# Mutating a minibinder against a bacterial secreted protein

The target is a secreted protein from bacteria: MKKIVTTLFLIMLTGNVLATAQYPDILVYQGKNQPIFTNPLESYFDKQHPRPKNVFKFSCTANWRGYVATWKIEENDLYLVKLVEGSCGEDAPEIPITTIFPEQQAPIKANWFSGTLRIPLGKRLQYVHMGYGSIYEKELFLTIENGKIVNEELVDNSTKELPTRHERTLEELRKLKEWEDTTVSPKQ

The starting minibinder is: QEGKSFEEILKDFVKELKSSPIEELEDIYDKYINPDMTGEQGRKMRAALIKVMLEIYEEKEKQ

The predicted pose of the binder on its target:
């Protein structure tokens, strides 16, 4: 616990901070806590389930979504376990799950989510100061359909030609702009 | 003493972002953001930062 959390936090705090690399959500998978560069809760928000305006605090540039979610996979199903405020410090307060899912209790089956969980593994090959733009030696992709794992693929990036840091930063900025305009505030 | 309205603060923020090197934009954001802002005010500040950063990076791509 101390070593894993402290190491991740020290890397974020002691690196050259040029903004806006984002703190990952946490996935409990096969007995391990893994960072994920996917935010499945953001896919829940739409016109029927608007993103709350005053629940997710924006307290640092490393967490623009305003929370850290903990997820788990059990029997190939994805669950939301816990939400905490998105501070760049330790011991962030919990956000009650009922704030997002009234009259329900954790764990919440993530039936709304279809997409890919991106799990970085091994050494960081290229640091990118934007979003989830950093590229790792290996990446595990879990394909999720309606909250259930339907595929798992390990990709080895160590033999690939990588995009430039500028290209990755621009790609991540476009994703963030789209997120802001469509998920956070459709009236942009 | 009178303070600036939020809309005046936002205008000043955007002006300063556009006149500054990209390396300074986060520090400018940190100077302007404060704990008394509403969630919607904070959102507007973030949206402005993202927009200006994107404009700078897109302009560099054309060069």
């Amino acid at each position: 616990m101390k070593k894993i959390v402290t190491t991740l936090f020290l890397i974020m705090l002691t690196g050259n901070v040029l903004a806006t690399a984002q703190y990952p959500d946490i996935l409990v998978y096969q007995g391990k806590n893994q960072p994920i560069f996917t935010n499945p809760l953001e896919s829940y928000f739409d016109k029927q389930h608007p993103r709350p305006k005053n629940v997710f605090k924006f307290s640092c540039t490393a967490n623009w979504r305003g929370y850290v979610a903990t997820w788990k996979i059990e029997e190939n199903d994805l669950y939301l376990v816990k939400l905490v405020e998105g501070s760049c410090g330790e011991d962030a307060p919990e956000i009650p799950i009922t704030t997002i899912f009234p009259e329900q209790q954790a764990p919440i089956k993530a039936n709304w989510f279809s997409g890919t969980l991106r799990i970085p593994l091994g050494k960081r090959l290229q640091y990118v100061h934007m979003g989830y733009g950093s590229i790792y030696e290996k990446e595990l992709f879990l394909t999720i359909e309606n909250g259930k794992i339907v595929n798992e693929e390990l990709v080895d990036n160590s033999t690939k030609e990588l995009p430039t840091r500028h290209e990755r930063t621009l790609e991540e900025l476009r994703k963030l702009k789209e997120w802001e305009d469509t998920t956070v505030s459709p009236k942009q | 003493q009178e303070g600036k309205s939020f809309e005046e603060i936002l205008k000043d923020f955007v002006k300063e972002l556009k006149s500054s090197p990209i390396e300074e934009l986060e520090d400018i954001y940190d100077k302007y953001i404060n704990p008394d802002m509403t969630g919607e005010q904070g959102r507007k500040m973030r949206a402005a930062l993202i927009k200006v950063m994107l404009e700078i990076y897109e302009e560099k791509e054309k060069q």

All structures and binding effects here are computed, not measured.

## The contacts of helix 3

The first candidate carries Glu26Gln, Arg46Tyr, Ile50Leu and Tyr57Arg. Originally, Glu26 touches target Ala19, Arg46 and Ile50 meet target Trp64, Arg46 also pairs with target Glu180, and Tyr57 lies against target His166. Predicted engagement falls far below that of the parent, the best design so far. No reliable pose emerges to explain why.

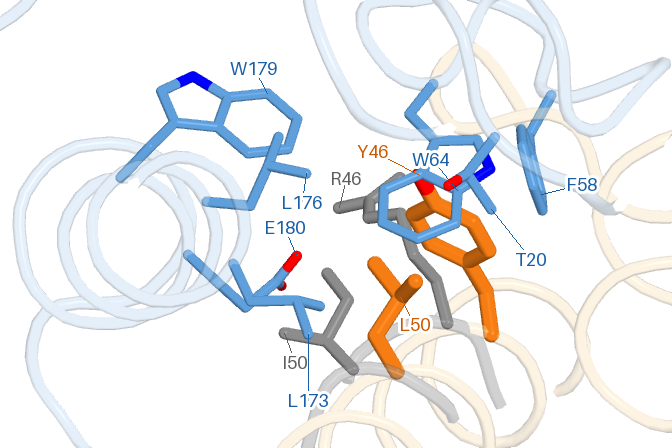
Arg46Tyr and Ile50Leu overlaid on the parent's pose near target Trp64 and Glu180, with old side chains gray, new ones orange and target residues blue. The close-ups each come from a single predicted structure, whose polar contacts are dashed; the text goes by what most predictions agree on, which may be fewer bonds.

Next come Glu26Ser, Ala47Thr, Lys51Glu and Leu54Tyr, at positions touching target Ala19, Glu180, Lys177 and Leu173, respectively. With these mutations, the binder is predicted to hold the target far less firmly. Its placement is again too uncertain to interpret.

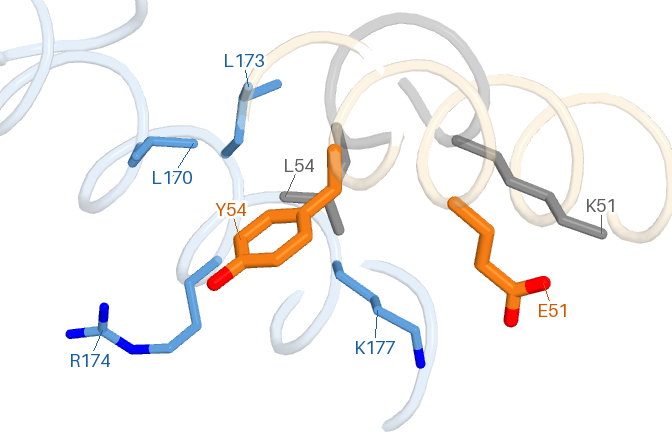
Leu54Tyr and Lys51Glu beside target Leu173, Arg174 and Lys177.

Glu40Asp, Arg46Met, Ala47Pro and Tyr57Glu all fall in helix 3, where Glu40 only grazes target Lys53 and Asn54 and the others meet target Trp64, Glu180 and His166. So mutated, the binder is expected to bind much less strongly. Met46 still meets target Trp64, but positions 43 and 46 lose their salt bridges to target Glu180. Lost charge pairing may contribute, as may proline's strain on the helix.

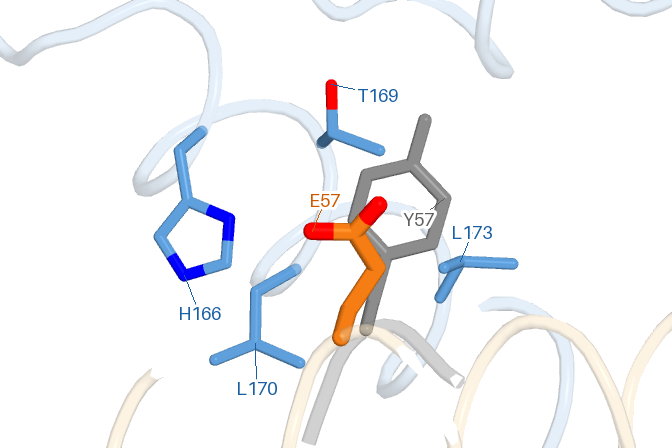
Tyr57Glu among target His166, Thr169, Leu170 and Leu173.

## Helix 2, the loop and the neighboring face of helix 3

Asp27Ala removes a helix 2 carboxylate with no persistent target contact. Predicted engagement is comparable to that of the starting design, which remains the parent. Alanine finds no partner either.

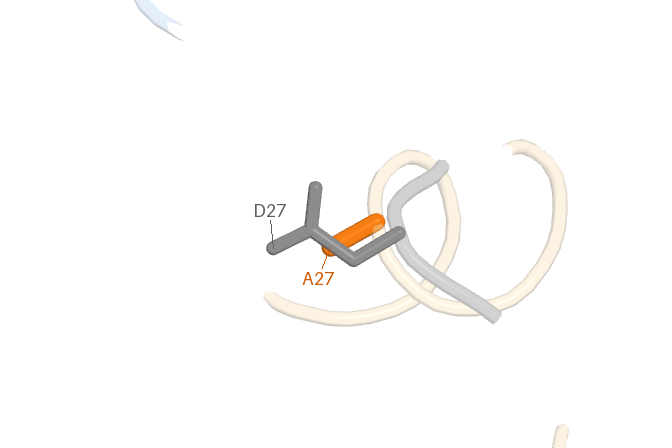
Asp27Ala, with no target residue near enough to draw.

Tyr29Phe, Pro35Ile and Met53Phe come together. Tyr29 rests on target Phe58 and Thr61, Met53 on target Met130 and Leu173, and the loop's Pro35 has no steady partner. The modelled binder holds the target more firmly and becomes the parent. In a shifted pose, Phe29 meets target Met130 and Leu173, Phe53 covers target Leu170 and Leu173, and binder Glu26 hydrogen-bonds to target His166 and Thr169. Nonpolar rings plausibly suit this greasy patch, although no single mutation can take the credit.

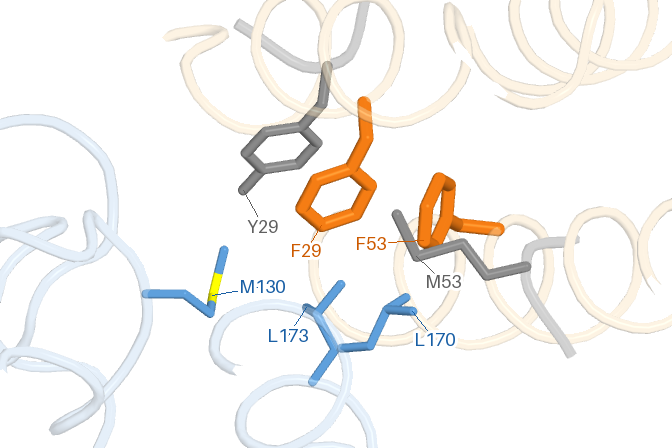
Met53Phe and Tyr29Phe near target Met130, Leu170 and Leu173, with the old binder overlaid on the new pose.

The next candidate combines Glu26Gln, Leu54Glu, Glu58Lys and Glu61Leu. Glu26 makes those new hydrogen bonds, Leu54 lies across target Leu173, Arg174 and Lys177, and Glu58 pairs with target Arg174, which Glu61 only brushes. These mutations are expected to weaken binding. The pose moves: Glu54 pairs with target Lys177 and Leu61 reaches target His166 and Leu170, but the polar bonds at positions 26 and 58 disappear. Those losses, and a charge replacing nonpolar Leu54, probably outweigh the gains.

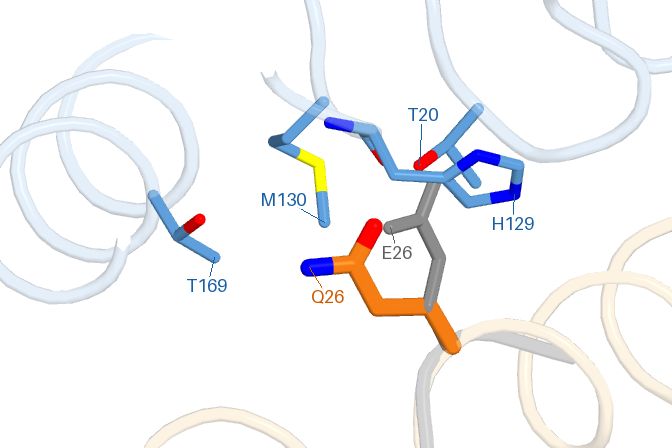
Glu26Gln near target His129 and Thr169, with the old binder overlaid on the new pose.

Asp30Ser, Gly39Lys, Arg43Lys and Phe53Gly alter, respectively, a hydrogen bond to target His129, a backbone bond to target Phe58, a salt bridge to target Glu180 and the ring over the target leucines. Predicted engagement is reduced. The binder shifts, and Lys39 bonds to the backbone of target Lys53, but Ser30 disengages while Lys43 and Gly53 scarcely reach the target. The new bond seems too little compensation.

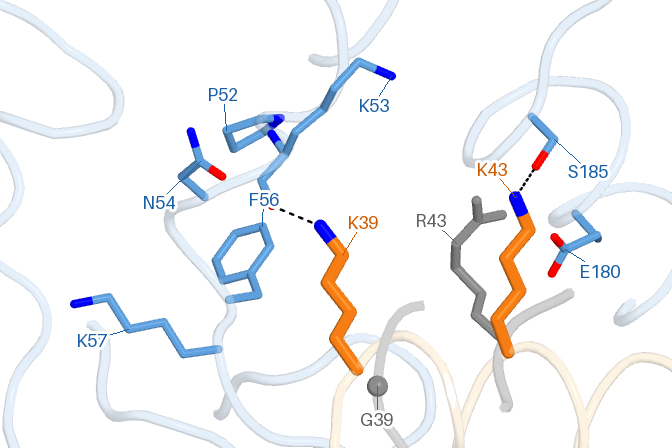
Arg43Lys and Gly39Lys with target Lys53, Glu180 and Ser185.

Asp27Ala returns on the current parent, where Asp27 still lacks a steady target contact. With it, the binder is predicted to hold far less firmly. Ala27 remains unengaged, while binder Arg43 loses a hydrogen bond to target Ser185 and binder Lys51 leaves target Lys177. These changes hardly explain so large a drop, but a mutation neutral in one parent evidently need not be neutral in another.

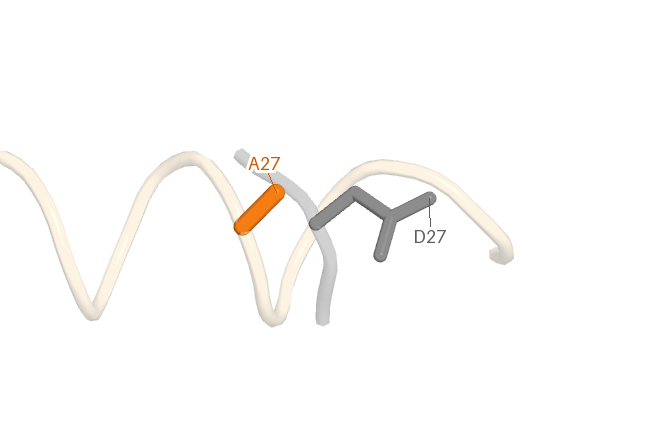
Asp27Ala, with no target residue within drawing distance.

Ile33Val, Ile35Ser and Ile50Leu replace three isoleucines. Ile33 touches target Thr20 and Trp64, Ile35 has no regular partner, and Ile50 meets target Trp64, Leu173 and Lys177. This candidate is expected to bind less strongly. Val33 loses target Thr20, Ser35 grazes target Leu18, and Leu50 trades target Trp64 for Leu176. Thinner packing around the tryptophan may be responsible.

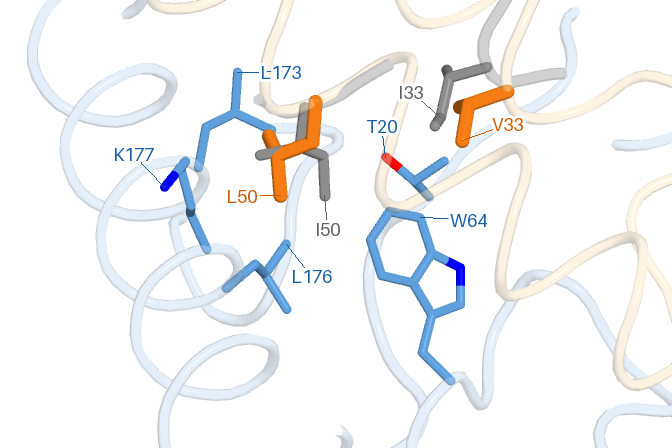
Ile50Leu and Ile33Val around target Thr20, Trp64 and Leu176.

Glu26Gln, Asn34Phe, Ala47Lys and Ile50Trp follow. Glu26 bonds to target His166 and Thr169, Asn34 skims the target loop around Ala19, Ala47 faces target Glu180, and Ile50 adjoins target Trp64. Computed engagement drops sharply. There is no dependable pose, so crowding by the larger side chains is only a guess.

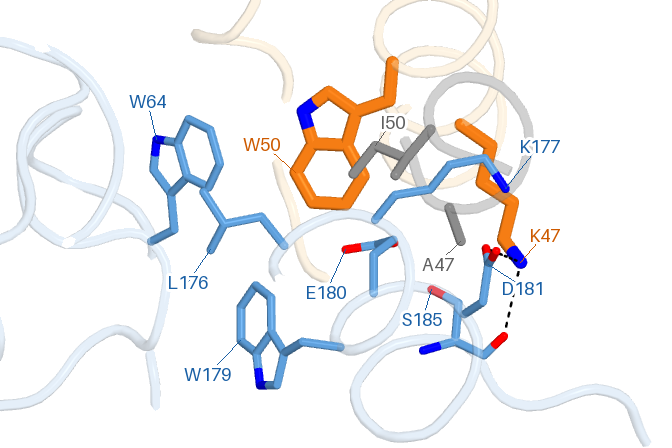
Ile50Trp and Ala47Lys near target Trp64, Lys177 and Glu180.

## Along the target helix from His166 to Glu180

Lys11Asp, Ile35Ser, Gln41Glu and Glu61Leu change peripheral residues, of which only Glu61 even brushes the target, at Arg174. With them, the binder is predicted to hold more firmly, and all four carry forward. Leu61 settles on target His166 and Leu170, Ser35 skims the target loop around Ser59, and a shift brings binder Ile22 to target His166 and binder Phe29 to target Thr20 and Trp64. Extended nonpolar packing may help, but Leu61 and Ser35 have each appeared in a losing candidate, and the noncontacting Asp11 and Glu41 could also matter.

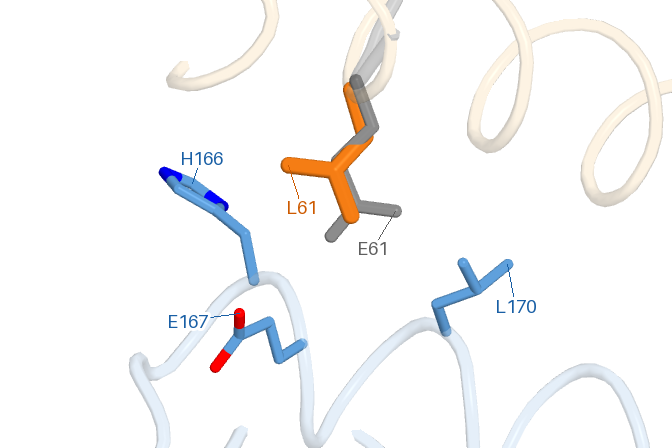
Glu61Leu beside target His166, Glu167 and Leu170, with the old binder overlaid on the new pose.

This parent receives Ile33Val, Arg43Lys, Arg46Met and Phe53Trp. Ile33 and Arg46 both touch target Trp64, Arg43 pairs with target Glu180, and Phe53 meets target Met130 and Leu173. The mutant is expected to bind far less strongly. Lys43 forms no salt bridge, and although Met46 stays on target Trp64, binder positions 29, 33 and 50 leave it as the pose shifts. Conservative substitutions can apparently add up to dismantle a packing cluster.

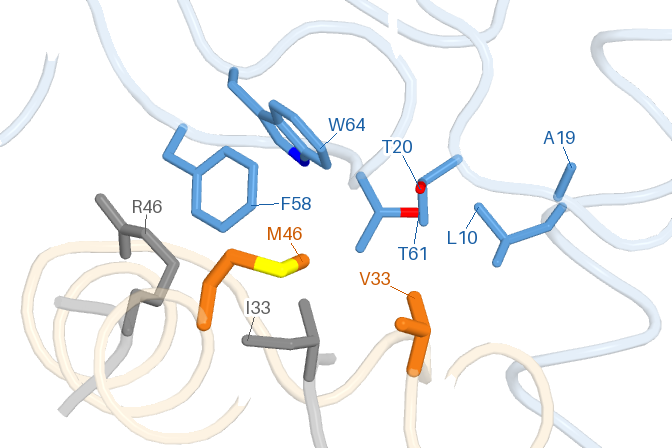
Ile33Val and Arg46Met near target Thr20, Phe58, Thr61 and Trp64.

Phe53Ser, Tyr57Asn and Glu58Gly shorten side chains along helix 3. Both rings cover target Leu173, Tyr57 also spans target His166, Thr169 and Leu170, and Glu58 pairs with target Arg174. Predicted engagement is greatly reduced. In the altered pose, Asn57 keeps a hydrogen bond to target His166 but packs only against Leu170, and binder Glu59 takes over the salt bridge. Since those polar links survive, lost nonpolar coverage is the likelier cause.

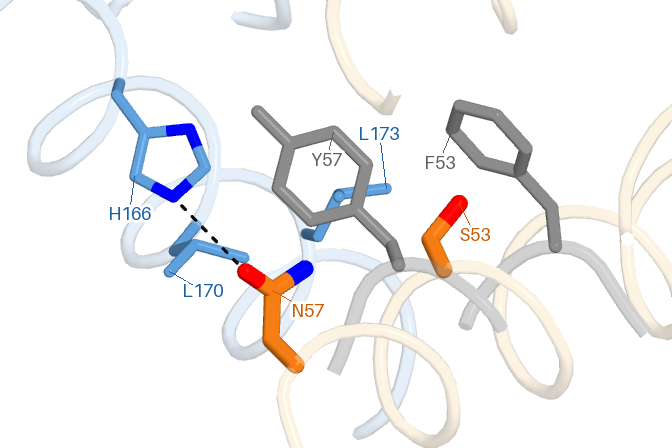
Tyr57Asn and Phe53Ser near target His166, Leu170 and Leu173, with the old binder overlaid on the new pose.

## Around target Trp64

Ile50Leu now comes alone, at a position lodged among target Trp64, Leu176 and Lys177. With it, the modelled binder holds the target more firmly and becomes the parent. Leu50 has the same partners, so the contacts do not explain the gain; leucine may fit better or favor the helix. Its earlier appearances in losing candidates involved other parents and accompanying mutations.

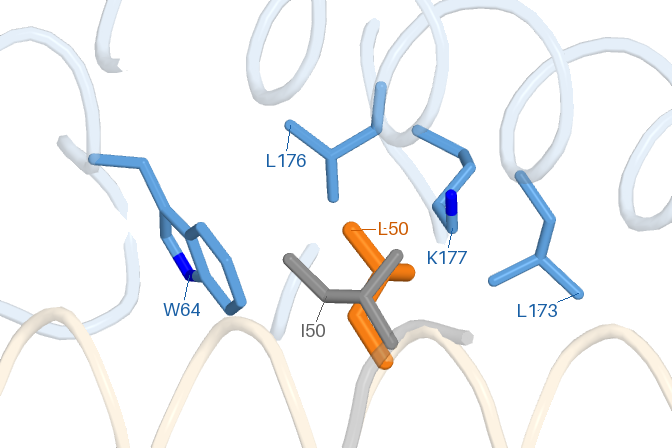
Ile50Leu among target Trp64, Leu173, Leu176 and Lys177.

Next are Phe29Leu, Asn34Asp and Arg46Tyr. Phe29 touches target Thr20, Trp64 and Met130, Asn34 grazes target Phe58 and Thr61, and Arg46 lies against target Phe58 and Trp64. Binding is expected to become much weaker. Tyr46 hydrogen-bonds to target Trp64, but the pose shifts and binder Leu29, Ile33 and Leu50 lose that ring. The hydrogen bond probably cannot repay the lost packing.

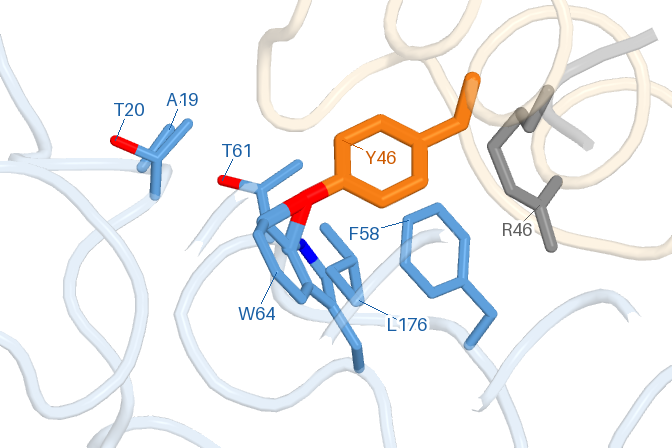
Arg46Tyr beside target Phe58, Thr61 and Trp64.

Phe29Tyr restores the original hydroxyl to the ring touching target Thr20, Trp64 and Met130. Predicted engagement is about unchanged, and the parent keeps Phe29. Tyr29 loses target Trp64 but retains its other partners, while binder Phe53 gains target Met130. Either ring seems acceptable, which cautions against crediting the earlier gain to hydroxyl removal.

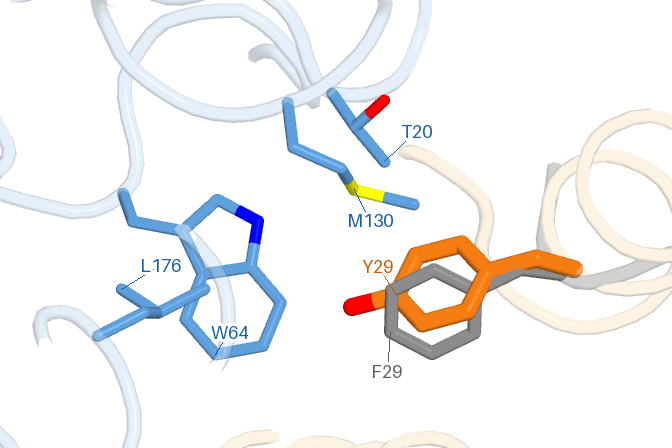
Phe29Tyr near target Thr20, Trp64 and Met130.

Ser35Gly, Arg46His, Ala47Met and Glu58Lys change residues that respectively skim target Ser59, cover target Phe58 and Trp64, touch target Glu180 and pair with target Arg174. With these, the predicted hold is far looser. Met47 reaches target Trp64 in a shifted pose, but binder His46 and Ile33 lose it, and Lys58 cannot pair with arginine. Both disturbed packing and charge reversal could contribute.

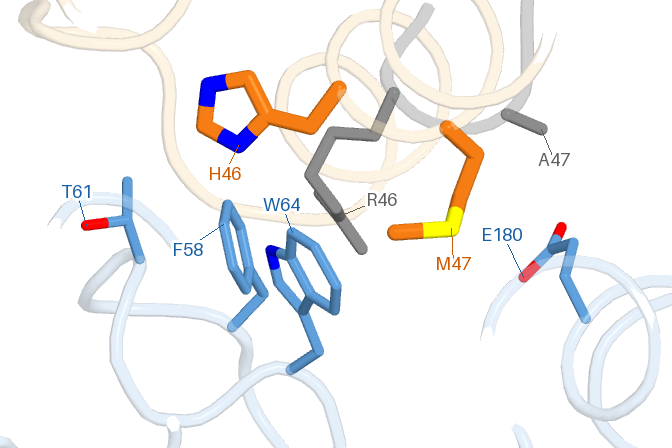
Arg46His and Ala47Met near target Phe58, Trp64 and Glu180.

Another candidate combines Asp30Gln, Ser35Met, Arg46Val and Leu61Tyr. Asp30 bonds to target His129, Ser35 and Arg46 border target Phe58, and Leu61 covers target His166 and Leu170. So mutated, the binder is expected to bind far less strongly. Gln30 and Tyr61 add hydrogen bonds to the target's Ala19 backbone and Glu167, and Val46 keeps arginine's partners, but the pose moves and binder Ile33 leaves target Trp64. The contacts explain little of so large a loss.

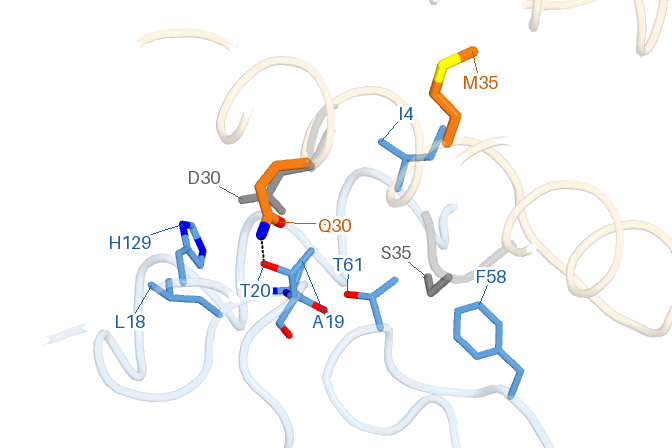
Asp30Gln and Ser35Met near target Ala19, Phe58 and His129.

## The whole interface

The best design is the parent produced by Ile50Leu alone, predicted to bind far better than the start. Overall it carries Lys11Asp, Tyr29Phe, Pro35Ser, Gln41Glu, Ile50Leu, Met53Phe and Glu61Leu, and its interface is modelled with confidence.

Its sequence is: QEGKSFEEILDDFVKELKSSPIEELEDIFDKYINSDMTGEEGRKMRAALLKVFLEIYEEKLKQ

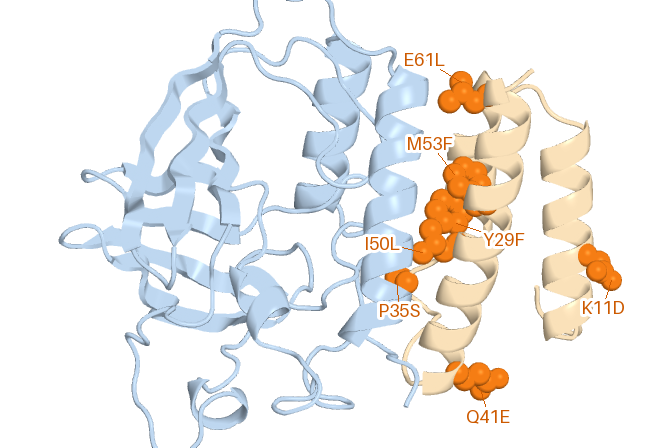
The final complex, with the target pale blue, the binder pale orange and side chains that differ from the start as orange spheres.

The predictions favor a binder that encloses target Trp64, using an aromatic ring at 29, isoleucine at 33, arginine at 46 and leucine at 50. Only that leucine's benefit is isolated. Every candidate replacing Arg46 fares far worse, though always with other mutations; its long, cationic side chain may suit the target's aromatic rings.

They also favor nonpolar coverage of the target helix from His166 to Lys177, supplied by binder Ile22, Phe53, Leu54, Tyr57 and Leu61. Around this core they favor complementary polar groups: Arg43 for target Glu180, Glu58 for target Arg174, Glu26 for target Thr169 and Asp30 for target His129.

Judging mostly from combined mutations, the changes to avoid are shrinking the rings at 53 and 57, charging position 54, reversing the charge at 58, enlarging Ala47 and substituting lysine for Arg43. Even a residue without target contacts, such as binder Asp27, should not be assumed free to change.